Engineer: The target is coenzyme PQQ synthesis protein D (PqqD) from Microbacterium.

Target sequence: MGHSETQQWRIADAVAWTSNSDGIVALDLESETAHPTALLGTAAFIWDELDANGPIDTEHLLRNIAMAFEVGVDEIRADVIDLLATLRDGGLATTQVSTTVG

Starting minibinder: PESLKEIVTKALKEFFKDFDLLEAKHKEINIDLEKMAEELKKKYPDIPDYLIYIISYGAEGLIYIEN

Modelled complex:
């Protein structure tokens, strides 16, 4: 086990996106099969967090979401992690490893 | 000069600002996509045509992510 390592989430570099009153529309400009994706409800909230606070570690993101929805982290952990994985699989979000020494 | 990402972001905003995402999820939209694509191309000539058509025709069948 190395130094303190955390997985951080951020919007992928080549993603163009916008919002309207209903949600987010995002497009990965580097995908050869690019197709616009609409993010609604909780997915739009996660996106807003990644935009405002990314790169952000998973646990910090979970705390922010839980606070905003006035629920416990354990109530939303699995659903948020699944949404994040879906965003990553679609090329819209990505992860990086933060290594802290000291 | 403005990057492609910045220009496409503006084009997305113009195209989707009044677009009803909730209605489009459940119904066929009645929008002249070819006309909107041509208007977008005129305003943003530096966007490659294939991206203009990804935006405009992709709007007909958006991929949705929601809880």
């Amino acid at each position: 086990m190395g130094h303190s390592e955390t997985q951080q989430w951020r919007i992928a570099d080549a993603v163009a996106w916008t919002s309207n009153s209903d949600g987010i529309v995002a497009l990965d400009l580097e995908s050869e099969t690019a197709h616009p994706t609409a993010l609604l409800g909780t997915a739009a909230f996660i996106w807003d967090e990644l935009d405002a606070n990314g790169p952000i570690d998973t646990e910090h993101l979970l705390r922010n979401i839980a606070m905003a929805f006035e629920v416990g982290v354990d109530e939303i952990r699995a659903d948020v992690i699944d949404l994040l994985a879906t965003l990553r699989d679609g090329g819209l979000a990505t992860t990086q490893v933060s290594t802290t020494v000291g | 000069p403005e990057s492609l990402k910045e220009i496409v972001t503006k084009a997305l905003k113009e195209f989707f600002k009044d677009f009803d995402l909730l209605e489009a999820k459940h119904k066929e939209i009645n929008i002249d996509l070819e006309k909107m694509a041509e208007e977008l191309k005129k305003k943003y000539p530096d966007i490659p045509d294939y991206l203009i058509y990804i935006i405009s025709y992709g709007a007909e069948g958006l991929i949705y992510i929601e809880n």

Analyst: The structures and every effect on binding described here come from computation, not experiment.

Engineer: What happens when the binder takes Ile63 to Leu, Ile65 to Glu and Glu66 to Phe?

Analyst: The mutant ranks far worse. Binder Ile63 and Ile65 form backbone hydrogen bonds with target Pro36, Ala38 and Leu40, and this strand pairing disappears. The new Phe66 reaches target Thr42, Phe69 and Ile76, but Glu65 leaves the largely nonpolar site around target Leu39 and Ala43, which probably suits a charge poorly.

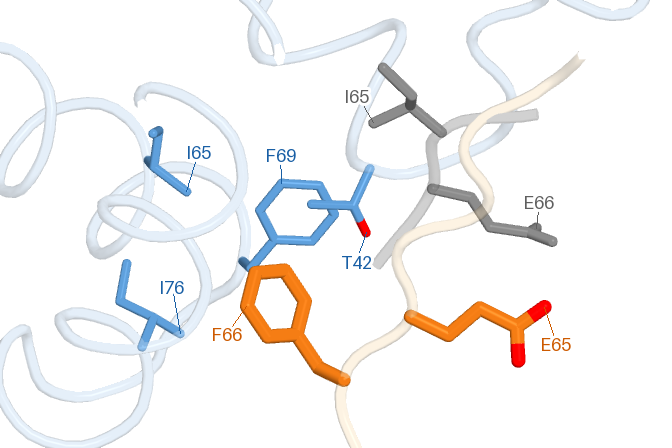
Binder Ile65 to Glu and Glu66 to Phe near target Thr42, Ile65, Phe69 and Ile76, with the old binder overlaid on the new pose, old side chains gray, new ones orange and target residues blue. The close-ups each come from a single predicted structure, whose polar contacts are dashed; the text counts only contacts that most of the models share.

Engineer: Back on the starting design, what about Phe19 to His with Gly58 to His?

Analyst: It comes out far behind in the prediction. Binder His19 keeps the backbone hydrogen bond to target Asn20. Where Gly58 only grazes target His35 and Pro36, His58 touches both and hydrogen-bonds to His35. Binder Leu12 loses target Trp17, but the contacts don't explain so large a drop.

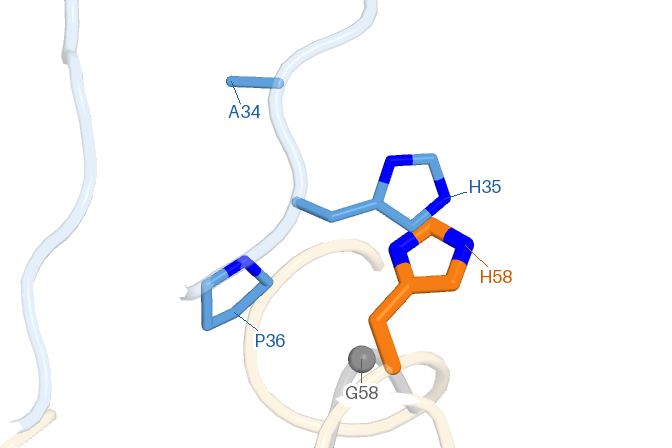
Binder Gly58 to His beside target Ala34, His35 and Pro36.

Engineer: And Leu51 to Phe with Gly61 to Ser?

Analyst: This is a better predicted binder and becomes the parent. In the binder's fourth helix, Phe51 rests against target Leu29 as the leucine does, and Ser61 keeps the backbone hydrogen bond to target His35. Binder Lys5 also gains target Leu29, and Ile65 gains target Leu83. The ring may cover Leu29 more fully, or serine may steady the loop.

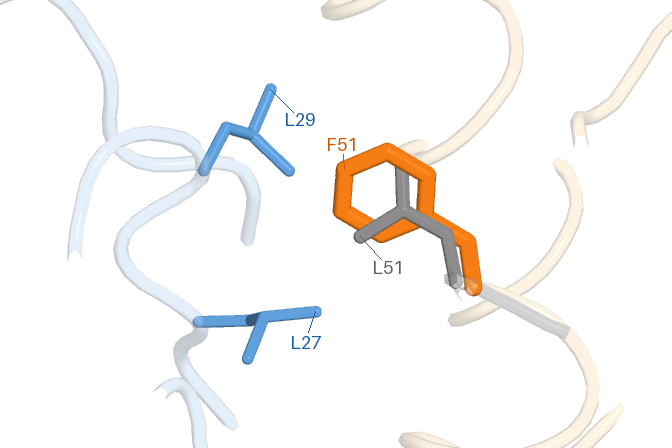
Binder Leu51 to Phe next to target Leu27 and Leu29.

Engineer: On that parent, how do Lys13 to Glu and Ile63 to Thr fare?

Analyst: The ranking hardly moves, so the parent stays. Binder position 13 only brushes target Thr18 with either charge. Thr63 gives up target His35 but keeps Thr37 and the backbone bonds to Pro36 and Ala38. Threonine is beta-branched like isoleucine, which may help preserve the strand.

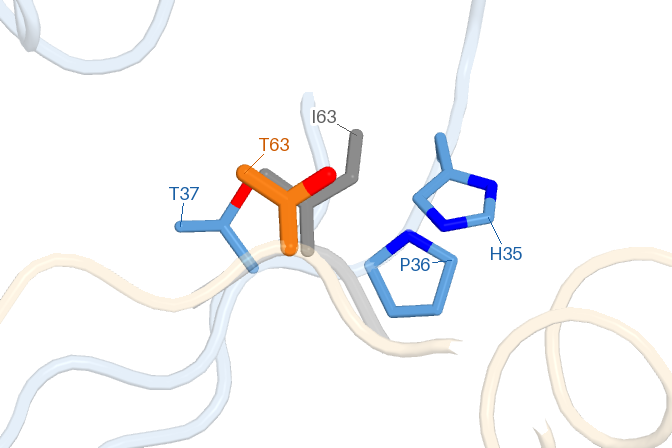
Binder Ile63 to Thr alongside target His35, Pro36 and Thr37.

Engineer: What of Leu4 to Glu, Lys13 to Thr and Leu62 to Gln?

Analyst: The predicted effect is strongly negative. Binder position 4 stays marginal to target Leu29, and Thr13 adds a hydrogen bond to target Thr18. However, binder Leu62 lies against target Pro36 and Ala38, whereas Gln62 merely skims Pro36. Losing that nonpolar cover may contribute, as may the lost contacts with target Trp17 and Leu27.

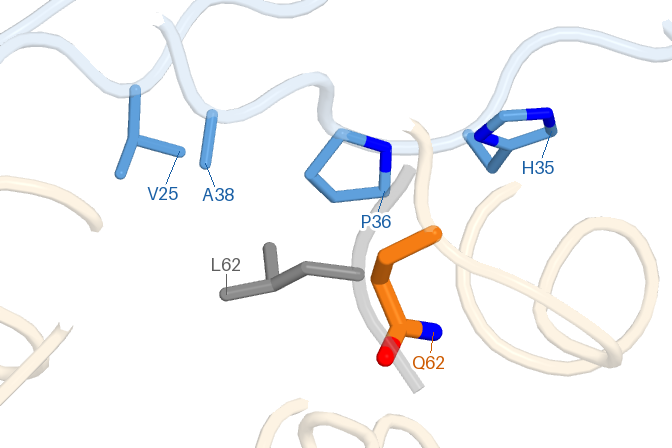
Binder Leu62 to Gln among target Val25, His35, Pro36 and Ala38.

Engineer: Suppose we take Thr9 to Leu, Lys13 to Ile and Tyr64 to Arg.

Analyst: That ranks much worse than the parent. In the binder's first helix, Leu9 and Ile13 make fuller contact with target Trp17 and Thr18, respectively. But binder Tyr64 spans target Ala38 and Leu40, and Arg64 keeps only Leu40. A flexible, charged chain may cover this patch less well than a ring. Binder Val8 also loses target Ala16.

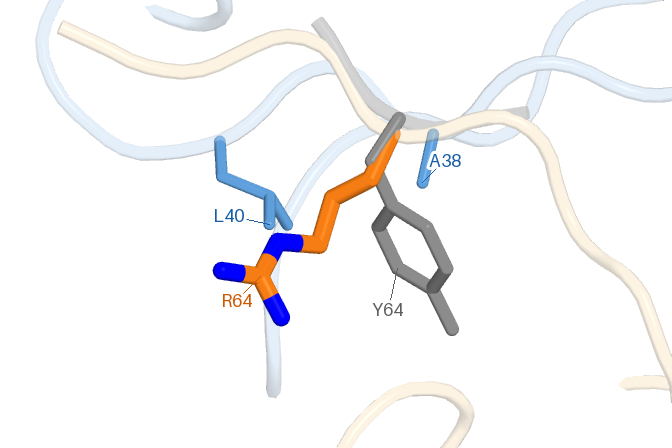
Binder Tyr64 to Arg by target Ala38 and Leu40.

Engineer: How about Val8 to Tyr with Phe16 to Met?

Analyst: It is a far poorer predicted binder. Binder Val8 touches target Ala16 and Leu29, while the bulkier Tyr8 retains only Leu29. Met16 keeps target Val25 and adds Thr18, but lacks Phe16's backbone hydrogen bond to target Asn20. Either mutation could disturb how the first helix sits.

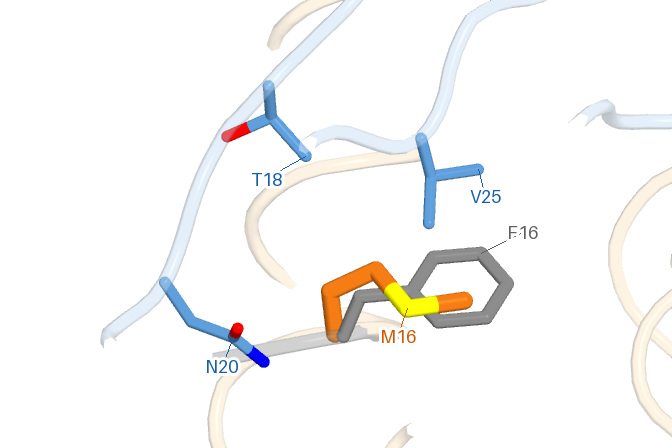
Binder Phe16 to Met near target Thr18, Asn20 and Val25.

Engineer: What do Leu22 to Lys, Ser61 to Asn and Leu62 to Trp do?

Analyst: They put the mutant far behind in the prediction. Binder position 22 remains peripheral. Asn61 touches target His35 without Ser61's backbone hydrogen bond, and Trp62 keeps target Pro36 but loses Ala38. Binder Ile63 also slips off His35, suggesting that the loop before the strand accommodates these larger residues badly.

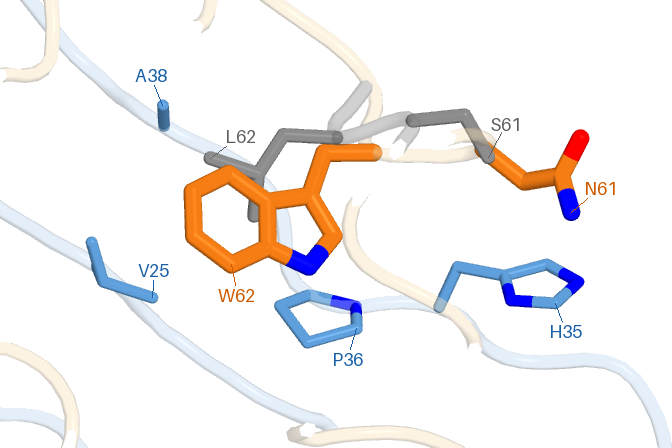
Binder Leu62 to Trp and Ser61 to Asn with target Val25, His35, Pro36 and Ala38.

Engineer: And Phe19 to Tyr with Gly58 to Ala?

Analyst: This pair ranks far worse. Binder Tyr19 preserves the backbone bond to target Asn20, and Ala58 makes closer contact with target Pro36 than glycine does. Meanwhile, binder Ser61 loses its bond to target His35, and Ile54 loses target Ala34. Position 58 may have little spare room, but both of its substitutions come with a Phe19 mutation, so the cause stays open.

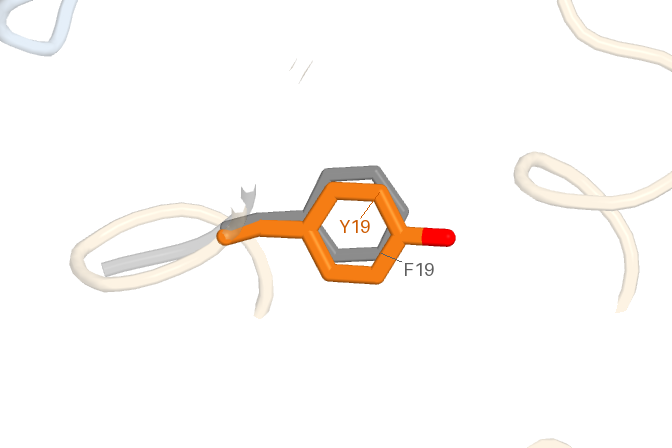
Binder Phe19 to Tyr, with no target residue near enough to draw.

Engineer: What does Leu4 to His with Leu62 to Tyr give?

Analyst: A much poorer predicted binder. Binder His4, like leucine, scarcely reaches target Leu29. Tyr62 holds target Pro36 but not Ala38, and its neighbors Ile63 and Tyr64 lose target His35 and Leu40, respectively. Glutamine, tryptophan and tyrosine at 62 all forfeit Ala38, which suggests leucine's shape fits here, though none is changed alone.

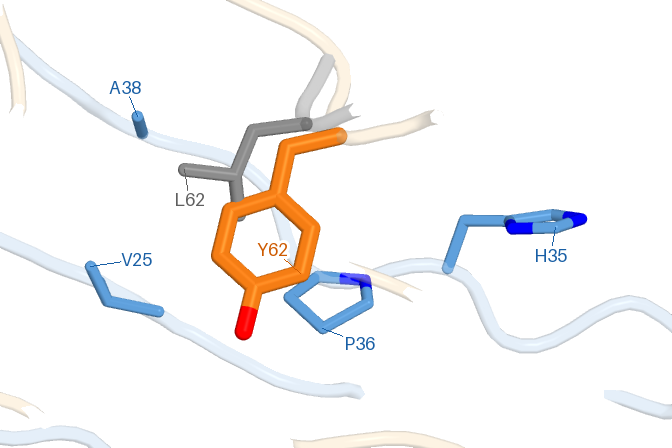
Binder Leu62 to Tyr amid target Val25, His35, Pro36 and Ala38.

Engineer: How does Phe16 to Leu with Ile65 to Trp compare?

Analyst: The predicted effect is large and negative. Binder Leu16 touches target Thr18 and Val25 but drops the bond to Asn20, and binder Phe19 and Leu21 lose their backbone bonds too. Trp65 keeps the strand pairing and target Ala43 and Leu83, yet loses Ile65's contacts with target Thr37, Leu39 and Thr86. The indole may be too bulky for that pocket.

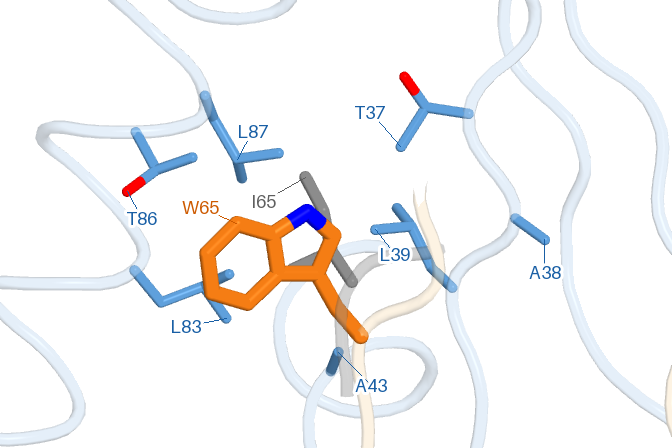
Binder Ile65 to Trp with target Thr37, Ala38, Leu39, Ala43, Leu83, Thr86 and Leu87.

Engineer: What about Phe51 to Tyr and Tyr64 to Phe?

Analyst: The prediction is about level, and the parent is kept. Binder Tyr51 stays against target Leu29 and adds a hydrogen bond to its backbone. Phe64 covers target Ala38 and Leu40 just as tyrosine does. The rings seem to matter more than the hydroxyls, unless opposing effects cancel.

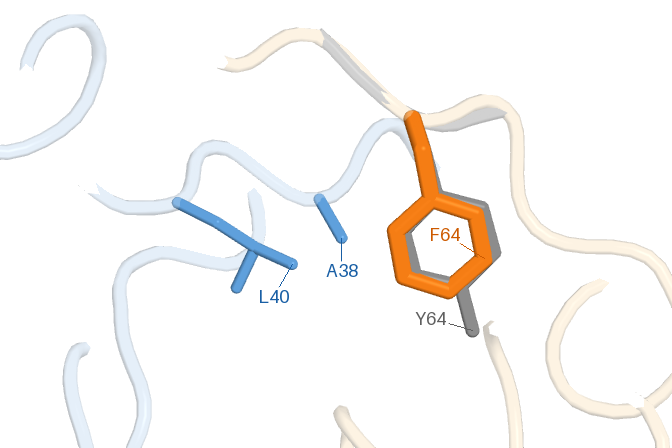
Binder Tyr64 to Phe beside target Ala38 and Leu40.

Engineer: And Thr9 to Tyr with Phe16 to Met?

Analyst: It ranks far worse. In the parent, binder Thr9 lies at the fringe of target Ala16 and Trp17, and Phe16 engages target Asn20 and Val25. The mutant's placement on the target is too uncertain to read contacts from, so they offer no explanation.

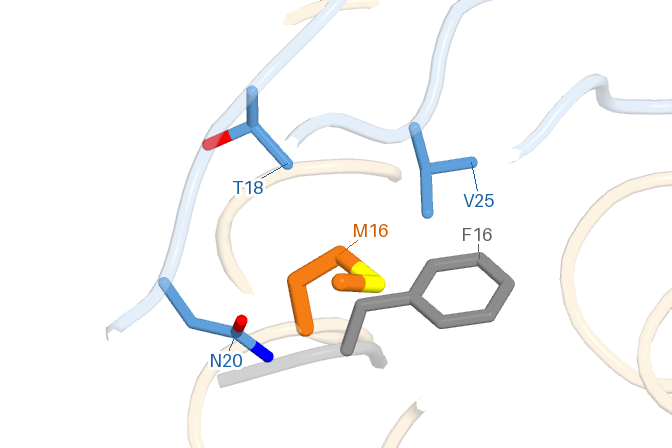
Binder Phe16 to Met with target Thr18, Asn20 and Val25.

Engineer: What comes of Phe16 to Tyr with Tyr64 to Gln?

Analyst: The mutant comes out behind in the prediction. Binder Tyr16 retains both target Val25 and the backbone bond to Asn20, unlike methionine or leucine. Gln64 makes only glancing contact with target Ala38 and Leu40, so the missing ring there is the likelier cause.

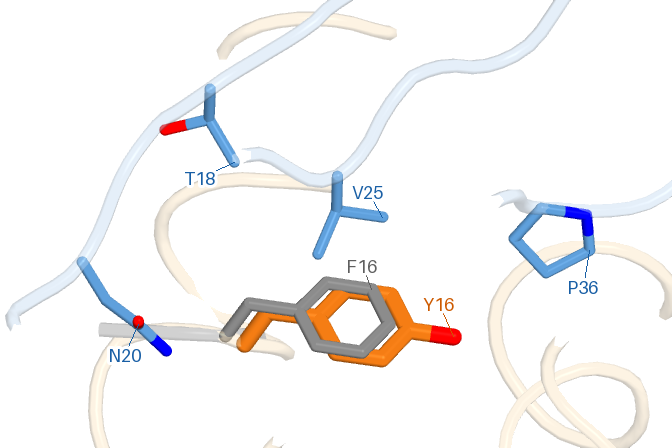
Binder Phe16 to Tyr near target Thr18, Asn20, Val25 and Pro36.

Engineer: How do Asp20 to Glu and Asn67 to Asp do?

Analyst: They rank about the same as the parent, which stays. Binder Asp20 sits near the like charge of target Asp22, which Glu20 hardly contacts. At the binder's C-terminus, Asp67 loosens asparagine's contact with target Thr42, and Ile65 loses target Leu83. These changes may be minor or may offset each other.

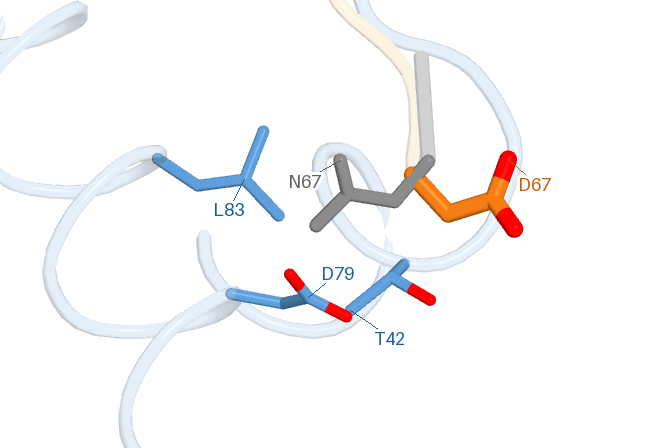
Binder Asn67 to Asp by target Thr42, Asp79 and Leu83.

Engineer: What about Leu12 to Met, Leu22 to Ile and Ile54 to Ala?

Analyst: The predicted effect is positive, and all three are kept. Binder Leu12 touches target Ala16, Trp17 and Thr18, while the longer, flexible Met12 gives up Trp17 and extends to Val25, Ala26 and Leu27. Ile22 remains peripheral. Ala54 keeps target Leu27 and Ala34, and binder Tyr50 gains hydrogen bonds to the backbone of target Glu32 and Ala34. The smaller alanine may make room for methionine or let its helix settle closer, but no mutation is isolated.

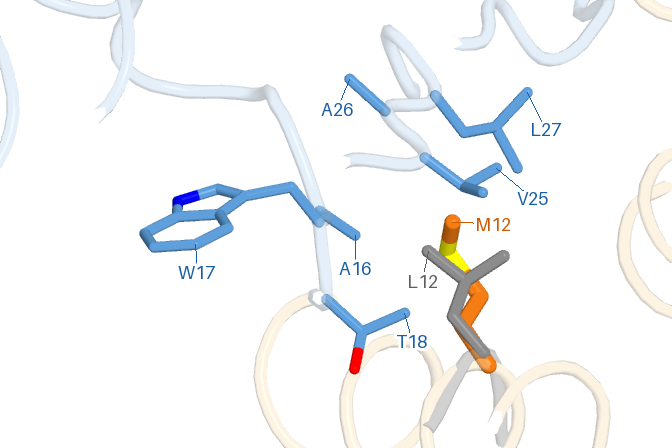
Binder Leu12 to Met against target Ala16, Trp17, Thr18, Val25, Ala26 and Leu27.

Engineer: Which design is best overall?

Analyst: That one, which ranks better than the start and has a confidently predicted interface. It carries Leu12 to Met, Leu22 to Ile, Leu51 to Phe, Ile54 to Ala and Gly61 to Ser.

Final sequence: PESLKEIVTKAMKEFFKDFDLIEAKHKEINIDLEKMAEELKKKYPDIPDYFIYAISYGAESLIYIEN

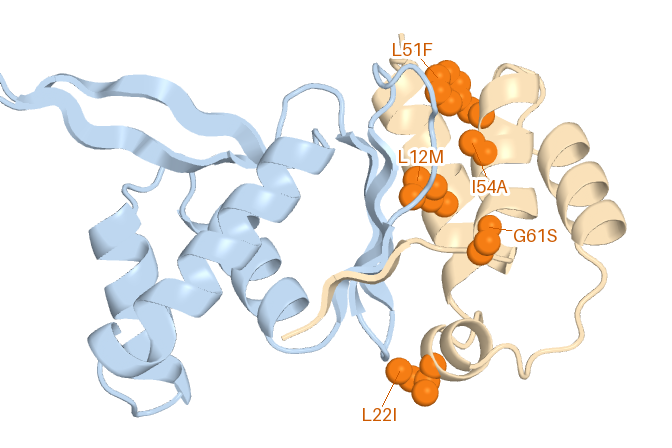
The final complex, with the target pale blue, the binder pale orange and side chains that differ from the start as orange spheres.

Engineer: So what does this target want from a binder?

Analyst: The predictions favor a binder strand paired with the target's backbone from Pro36 to Leu40. It carries a beta-branched residue at 63, an aromatic ring at 64 over target Ala38 and Leu40, and isoleucine at 65 against target Leu39 and Ala43. Leucine at 62 leads into it, covering target Pro36 and Ala38.

They also favor nonpolar cover from the binder's helices: Val8 and an aromatic 51 on target Leu29, Met12 with a small residue at 54 around target Leu27, and Phe16 and Leu21 on target Val25. Hydrogen bonds to target Asn20, Asp22 and His35, made through the binder's backbone, accompany that packing.

Designs fare poorly with charge or bulk at binder 65, without a ring at 16 or 64, or with Val8, Phe19, Gly58 or Leu62 replaced. All of this is inferred from combined mutations. Extra contacts or hydrogen bonds do not reliably improve predicted binding, especially when existing ones are lost.